Side-chain swaps in a minibinder against a sigma-70 region 4 domain protein

The starting design is a helical minibinder of 93 residues. Its second and third helices, and the loop between them, sit against an RNA polymerase sigma-70 region 4 domain-containing protein from Campylobacterales. All structures and effects on binding here are computed predictions, not measurements.

Target: MNYRKEVRSLIEKLVGDLKEEEALIEALKRKLTKKEFKVFVAQGNGLSKEDIAKEVRIELDRVEEVLKALKKKINQEKIKKELCE

Starting binder: QSEEEQLEILLYIIFLMEQIPKYKKKVLETIENVPEEEYDDASFEIIDEFNEAVNEQEKDNDELDDLQDEFVEFIPDIFEQAKRRKRRRRQQQ

In silico complex, binder last:
Amino acid sequence: MNYRKEVRSLIEKLVGDLKEEEALIEALKRKLTKKEFKVFVAQGNGLSKEDIAKEVRIELDRVEEVLKALKKKINQEKIKKELCE
Amino acid sequence: QSEEEQLEILLYIIFLMEQIPKYKKKVLETIENVPEEEYDDASFEIIDEFNEAVNEQEKDNDELDDLQDEFVEFIPDIFEQAKRRKRRRRQQQ
């Protein structure tokens, strides 16, 4: 899984450059809840929503809600500044 | 079922029992002291501070991690309810 590629796919408007992979991972871990980060990683590894629910141990209908929440959070200007150099 | 795992869960519970009321109080104080138009920014900052505090614990438990998400989702609802109450009071005057 490539964290920079996955984050870039979620951001609607990116100004500047994303942090290097290791620093980006640390920023994501600080800004996302633990379940949001686990769902983000599982999606980036190509898991289906059913498999995400099983791996992260959340209800299936919660997976889509978590994905929408983390996408909304990542697109906030204050969060983008933490994800960029 | 190790004793070390049970201790880690207990410490995580104790931590959350301390942090959740602390941040709930901060939300309520913010509602009283901050103008309504600043509620969205204040909500974001409170959520951000809470998440950083919880995430620093480096603990992992399904039920307690779910509690983190539930509380984080509840904070914006509290602020929205406060906005609605202030609008109703102004309309009733």

On the binder's second helix, Phe44 rests against target Gln76, Lys78 and Ile79. Glu45 forms a salt bridge with target Lys78, while Asp48 and Glu52 pair with target Lys31. Further along, binder Asp60, Asp62, Asp65, Asp66 and Glu73 meet a basic patch that includes target Lys35, Lys38, Arg57 and Arg62. Binder Asn55 and Gln68 hydrogen bond to the target's backbone.

When introduced into this binder, tyrosine in place of Asp65 is predicted to impair binding severely. The aspartate lies against target Lys34 and Lys35 and pairs with target Lys38. With tyrosine, the binder can no longer be placed reliably, perhaps because a bulky neutral ring suits this cluster of lysines poorly.

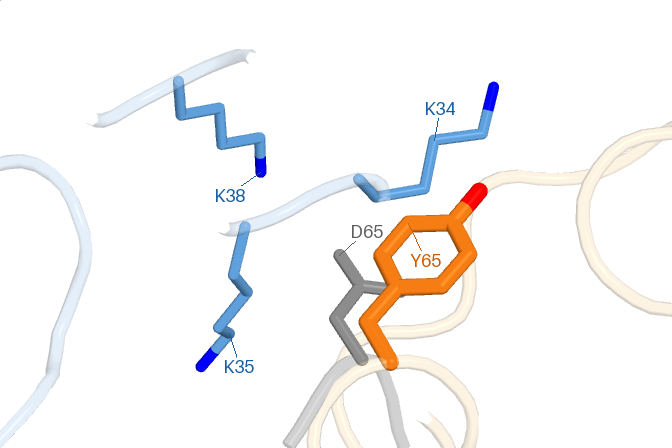
Tyrosine in place of binder Asp65 near target Lys34, Lys35 and Lys38, with the old side chain gray, the new one orange and the target's residues blue. Dashes in these pictures mark polar contacts in a single prediction; a bond that most other predictions lack is treated as absent in the text.

Leucine in place of Ile20 weakens predicted binding. Neither side chain at this first-helix position makes a consistent contact with the target, yet binder Asp62 loses its salt bridge to target Lys35. A shift in the binder's own packing could be responsible, but the contacts do not show that.

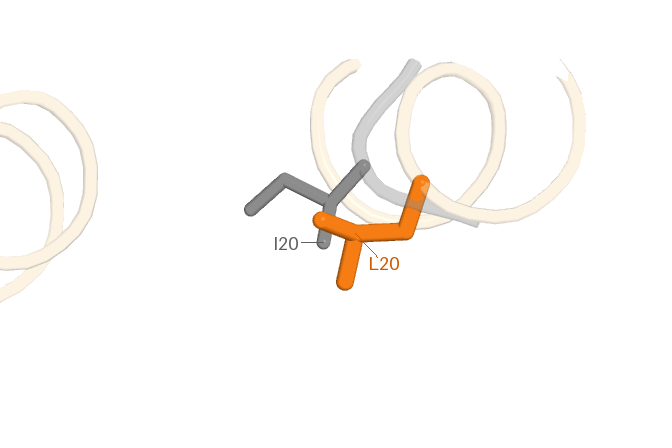
Leucine in place of binder Ile20, with no target residue near enough to be drawn.

After putting leucine in place of Gln68, the modelled affinity is much lower. The glutamine leans on target Thr33 and hydrogen bonds to the backbone of target Lys34. A leucine side chain cannot make that bond, which may be why the variant has no dependable docking position.

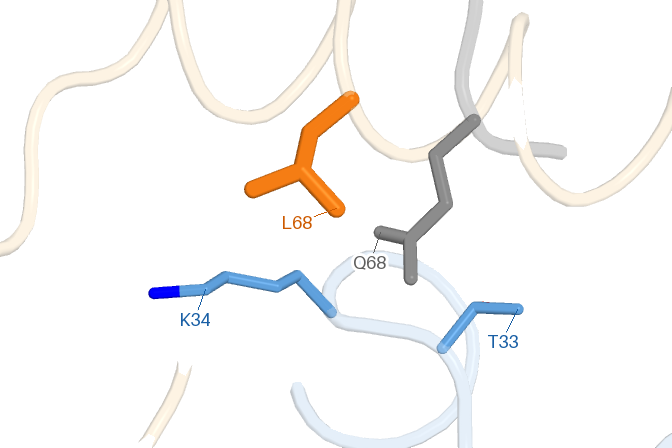
Leucine in place of binder Gln68, beside target Thr33 and Lys34.

The next variant has leucine in place of both Tyr12 and Asp48, and phenylalanine in place of Glu52. Its computed affinity turns out far lower, and its placement becomes uncertain. Tyr12 only grazes target Lys34, whereas both acids pair with target Lys31. Replacing them with hydrophobic groups is a plausible cause, though no single swap can be blamed.

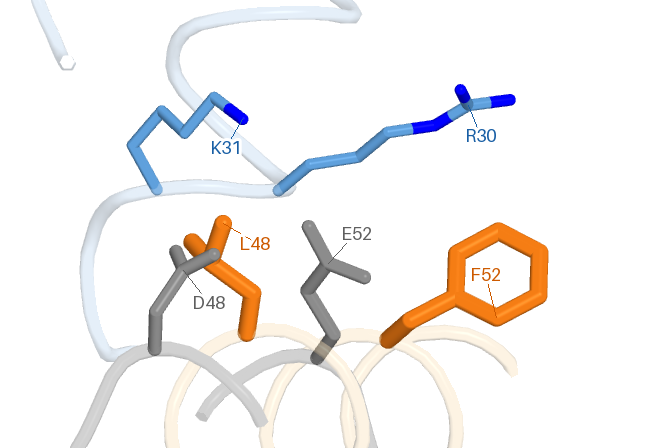
Leucine in place of binder Asp48 and phenylalanine in place of Glu52, near target Arg30 and Lys31.

With tryptophan in place of Phe44, isoleucine in place of Val54 and lysine in place of Glu58, the design is expected to be a roughly equivalent binder. The tryptophan leaves target Lys78 and Ile79 for Lys72 and Lys73, and adds a hydrogen bond to target Gln76. Binder position 54 still just brushes target Lys34, while position 58 loses its faint contact there. The starting design stays.

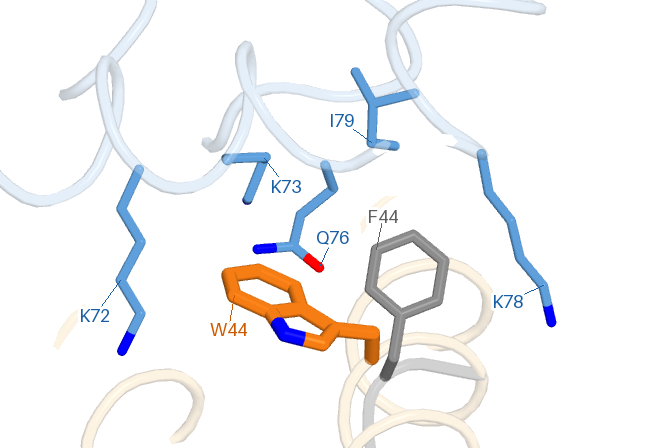
Tryptophan in place of binder Phe44, with target Lys72, Lys73, Gln76, Lys78 and Ile79.

Introducing aspartate in place of Glu58 has essentially no effect on predicted binding, and it is not kept. Both acids sit at the fringe of target Lys34, so shortening this loop side chain probably has little to disturb.

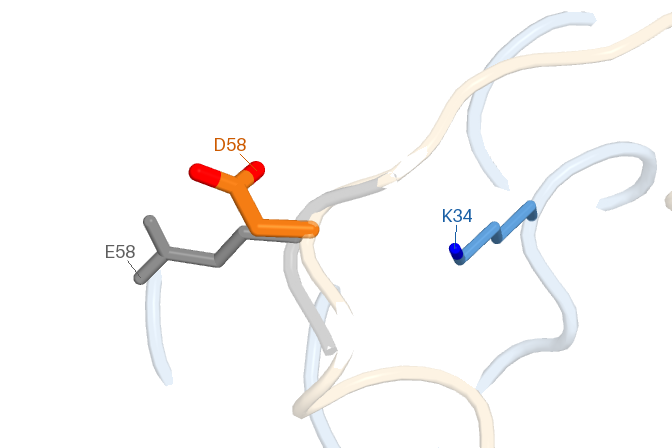
Aspartate in place of binder Glu58, near target Lys34.

Tryptophan in place of Asp41, valine in place of Asp66 and threonine in place of Gln68 together weaken modelled binding greatly, leaving no trustworthy docked structure. Asp41 hardly reaches target Lys78, but Asp66 pairs with target Lys35 and Gln68 bonds to the target's backbone. Valine has no charge and threonine has a shorter reach than glutamine, so either could matter, but this variant does not separate the swaps.

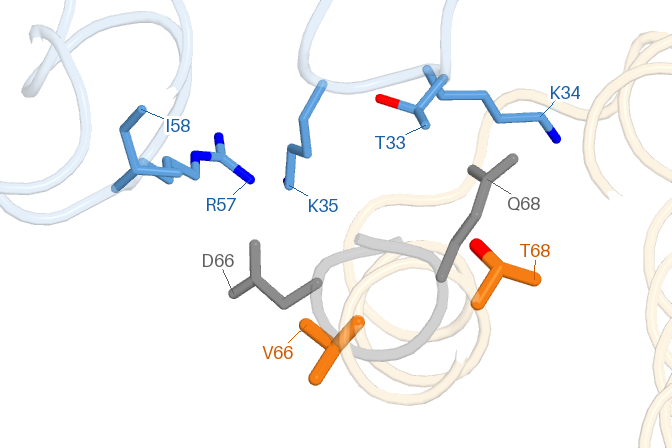
Threonine in place of binder Gln68 and valine in place of Asp66, with target Thr33, Lys34, Lys35, Arg57 and Ile58.

After putting aspartate in place of Glu45, asparagine in place of Asp48 and valine in place of Lys59, the predicted affinity is higher. Asp45 keeps the salt bridge to target Lys78, and Val59 keeps a backbone hydrogen bond to target Lys34. Asn48 gives up the salt bridge to target Lys31 and only skims it.

Elsewhere, binder Asn51 bonds to the backbone of target Lys31, binder Glu52 meets target Arg30, and binder Asp69 pairs with target Arg62 and moves away from target Glu36. Binder Phe44 lets go of target Lys78 and Ile79. Removing a positive charge near target Lys34 may help, but the gain belongs to the three swaps as a group. This becomes the best design so far.

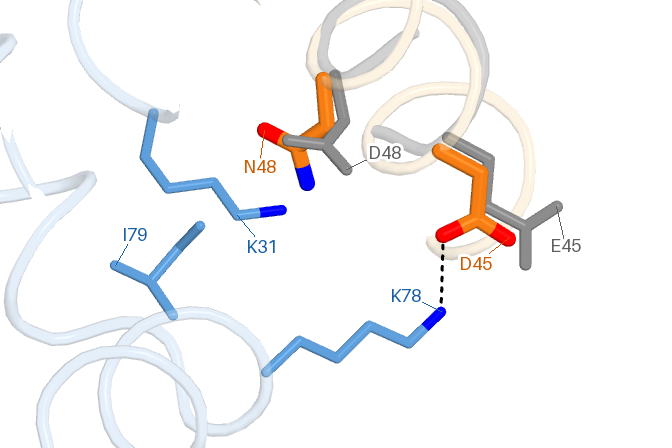
Asparagine in place of binder Asp48 and aspartate in place of Glu45, with target Lys31, Lys78 and Ile79.

On that new background, computed affinity with phenylalanine in place of Asp65 turns out far lower. As with tyrosine, the binder has no reliable position on the target. Both rings remove the charge that pairs with target Lys38 and add bulk beside target Lys34 and Lys35, so either change could explain the loss.

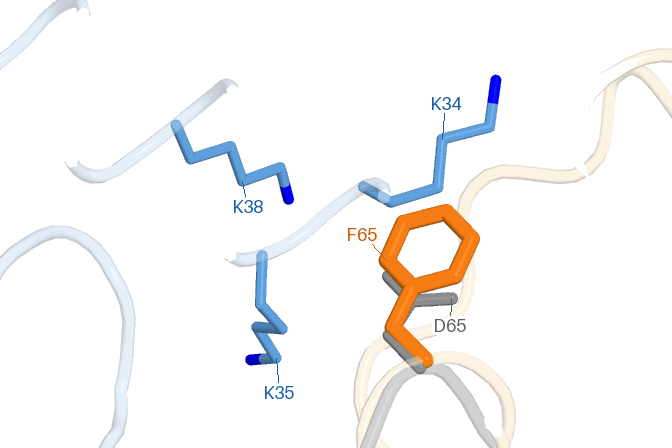
Phenylalanine in place of binder Asp65, with target Lys34, Lys35 and Lys38.

With asparagine in place of Phe44, the design is predicted to be a superior binder, and it becomes the best design so far. Both side chains rest against target Gln76, so the contacts do not explain the gain. The ring had already left target Lys78 and Ile79, and may have been contributing little.

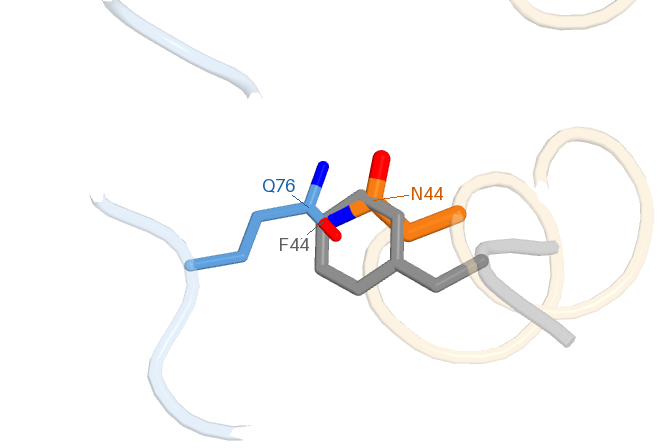
Asparagine in place of binder Phe44, beside target Gln76.

When introduced next, aspartate in place of Asn51 improves modelled binding. The asparagine makes only light contact with target Arg30, Lys31, Thr33 and Lys73. Aspartate is nearly the same shape but charged, and forms a salt bridge with target Lys73. That seems to outweigh binder Asp69 losing target Lys35 and Arg62, and binder Glu73 coming close to target Glu65. The swap is carried forward.

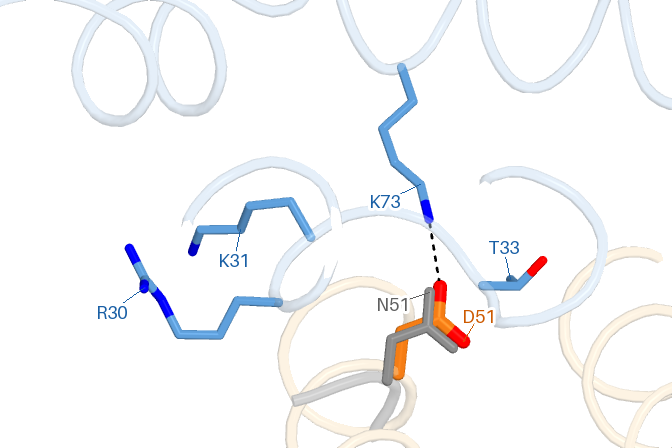
Aspartate in place of binder Asn51, with target Arg30, Lys31, Thr33 and Lys73.

Phenylalanine in place of Asp60 weakens predicted binding. By now this loop aspartate pairs with both target Lys34 and Lys38, whereas the ring finds no lasting partner. Binder Asp62 trades target Lys35 for Lys38, and binder Val59 and Asp65 lose their contacts with target Lys34. Despite some new contacts nearby, the loop appears to need a negative charge here.

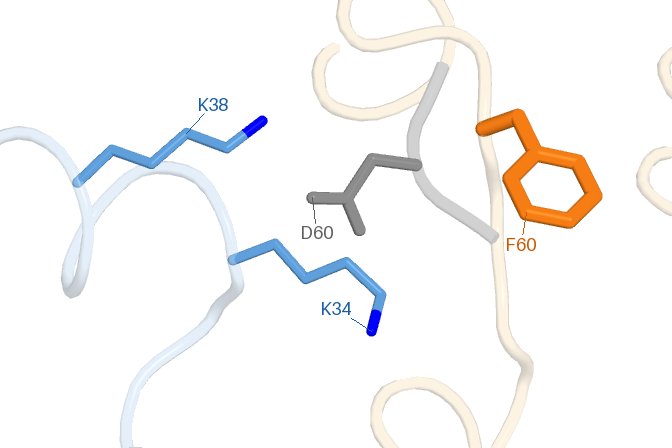
Phenylalanine in place of binder Asp60, with target Lys34 and Lys38.

After putting glutamate in place of Asp60, the expected affinity is about the same. The longer acid pairs with target Lys38 but not Lys34, and binder Asp65 loses its own bridge to target Lys38. Keeping the charge seems to matter more than the exact pairing. The best design so far retains aspartate.

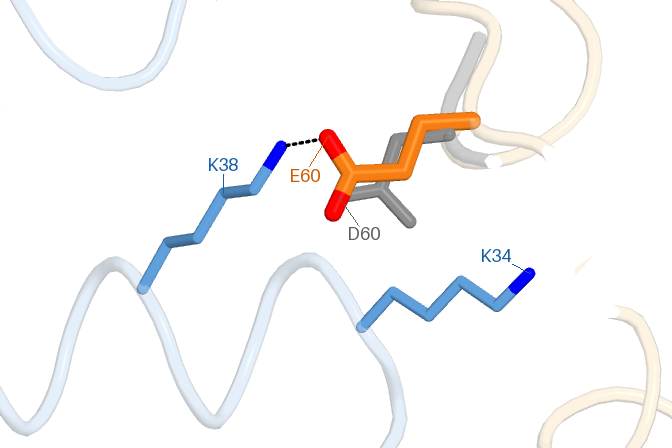
Glutamate in place of binder Asp60, with target Lys34 and Lys38.

Modelled affinity with aspartate in place of Val59 turns out lower. The valine bonds to target Lys34 through its backbone. The aspartate instead lies against that lysine and forms a salt bridge with it, while binder Asp60 loses its bridge to the same residue. The new acid may simply be taking its neighbor's partner, at the cost of a hydrogen bond.

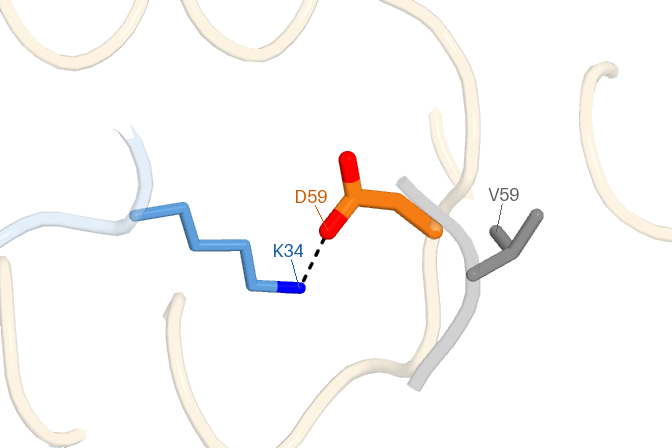
Aspartate in place of binder Val59, beside target Lys34.

With glutamate in place of Asp62, the design is predicted to be an inferior binder. The aspartate pairs with target Lys35 and Arg57. Glutamate keeps the first bridge and still touches the arginine, but no longer pairs with it. The extra methylene probably puts the carboxylate out of position.

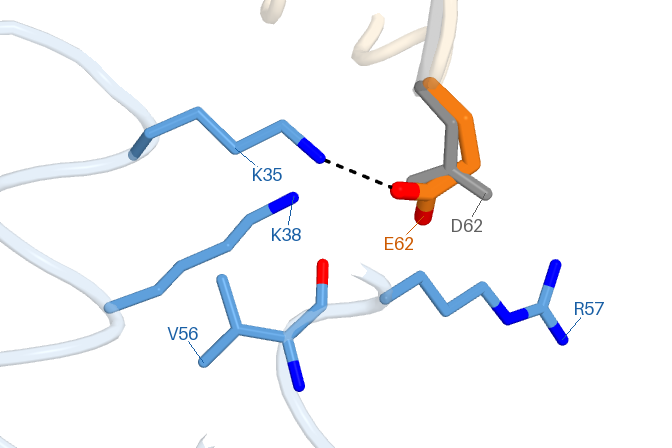
Glutamate in place of binder Asp62, with target Lys35, Lys38, Val56 and Arg57.

Introducing glutamine in place of Glu73 impairs computed binding. The neutral amide removes the like-charge pairing with target Glu65, but turns the salt bridge to target Arg62 into a hydrogen bond. Binder Asp69 also leaves target Thr33 for Lys35 and Arg62. On balance, the charge at binder position 73 seems worth the nearby repulsion.

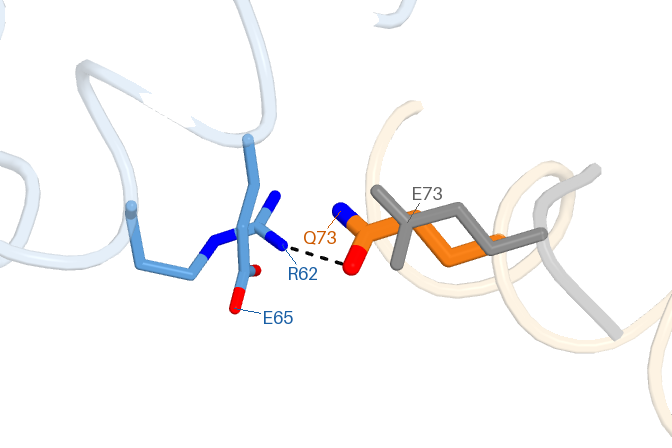
Glutamine in place of binder Glu73, with target Arg62 and Glu65.

Glutamine in place of Asn44 weakens predicted binding sharply. Both amides lie against target Gln76, so the local contact gives no explanation. Further off, binder Asp60 loses its bridge to target Lys34, and binder Asp62 loses its bridge to target Lys35 and its close packing with Arg57. Binder Asp69 gains bridges to target Lys35 and Arg62, suggesting that the binder settles differently overall.

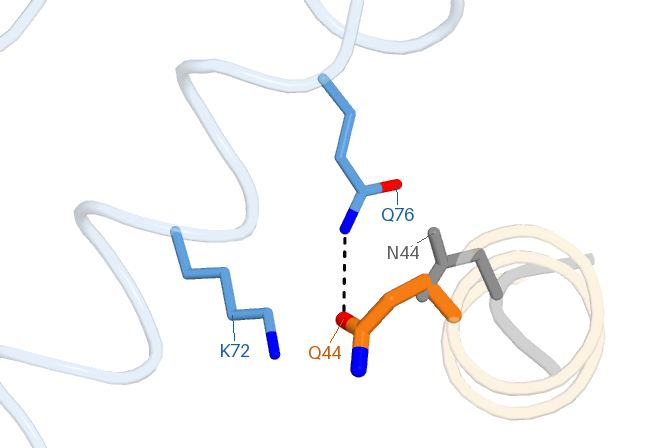
Glutamine in place of binder Asn44, with target Lys72 and Gln76.

After putting arginine in place of Tyr12, the modelled affinity is much lower. Where the tyrosine only grazes target Lys34, the arginine presses against it. Binder Val59, Asp60 and Gln68 all lose their bonds to that residue, so the added positive charge probably disturbs a lysine on which much of the interface depends.

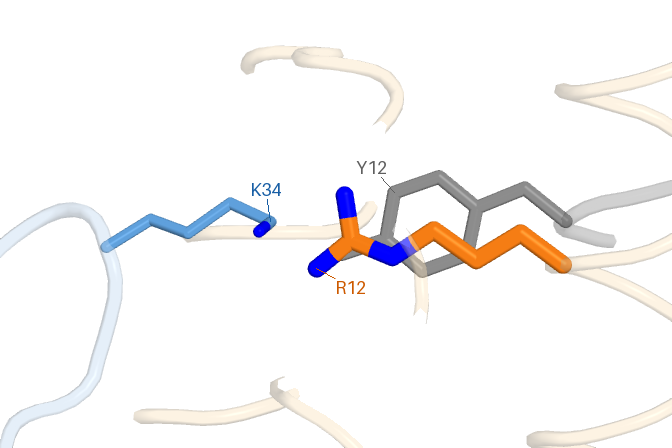
Arginine in place of binder Tyr12, beside target Lys34.

The best design overall carries Asn44, Asp45, Asn48, Asp51 and Val59. It is predicted to bind far better than the starting design, and its interface is modelled with confidence. In that structure, binder Asn48 also hydrogen bonds to target Gln76, and the backbone of binder Gln57 bonds to target Lys34.

Final binder: QSEEEQLEILLYIIFLMEQIPKYKKKVLETIENVPEEEYDDASNDIINEFDEAVNEQEVDNDELDDLQDEFVEFIPDIFEQAKRRKRRRRQQQ

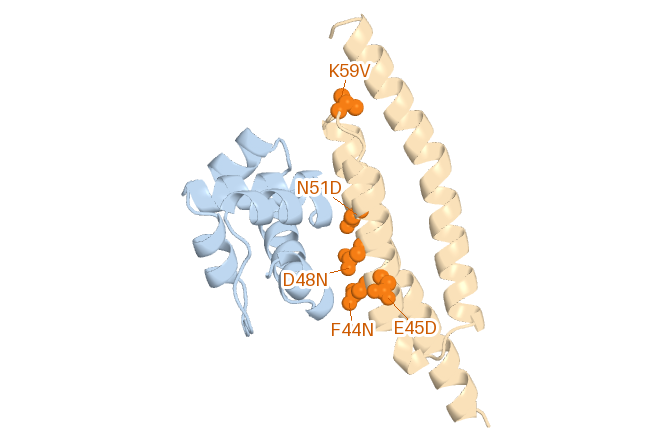
The whole final complex, with the target pale blue, the binder pale orange and the side chains that differ from the start as orange spheres.

For this target, the predictions favor a polar, acidic face with each charge placed at the right distance. The main patch is target Lys34, Lys35, Lys38 and Arg57. There they favor aspartate at binder positions 62 and 65, either acid at 60, and glutamine at 68 to reach the target's backbone. Binder Glu73 serves target Arg62, and Asp51 serves target Lys73. Asparagine does best at binder position 44, while Asp45, Asn48 and Val59 are supported only as a set. Binder Glu52, Asn55, Asp66 and Asp69 also contact the target, but none is swapped alone.

The predictions argue against aromatic rings at binder positions 60 and 65, leucine at 68, and arginine at 12 beside target Lys34. They also disfavor an acid at binder position 59 and longer versions of the side chains at 44 and 62. Even a conservative swap away from the interface, such as leucine at binder position 20, can lower the predicted affinity.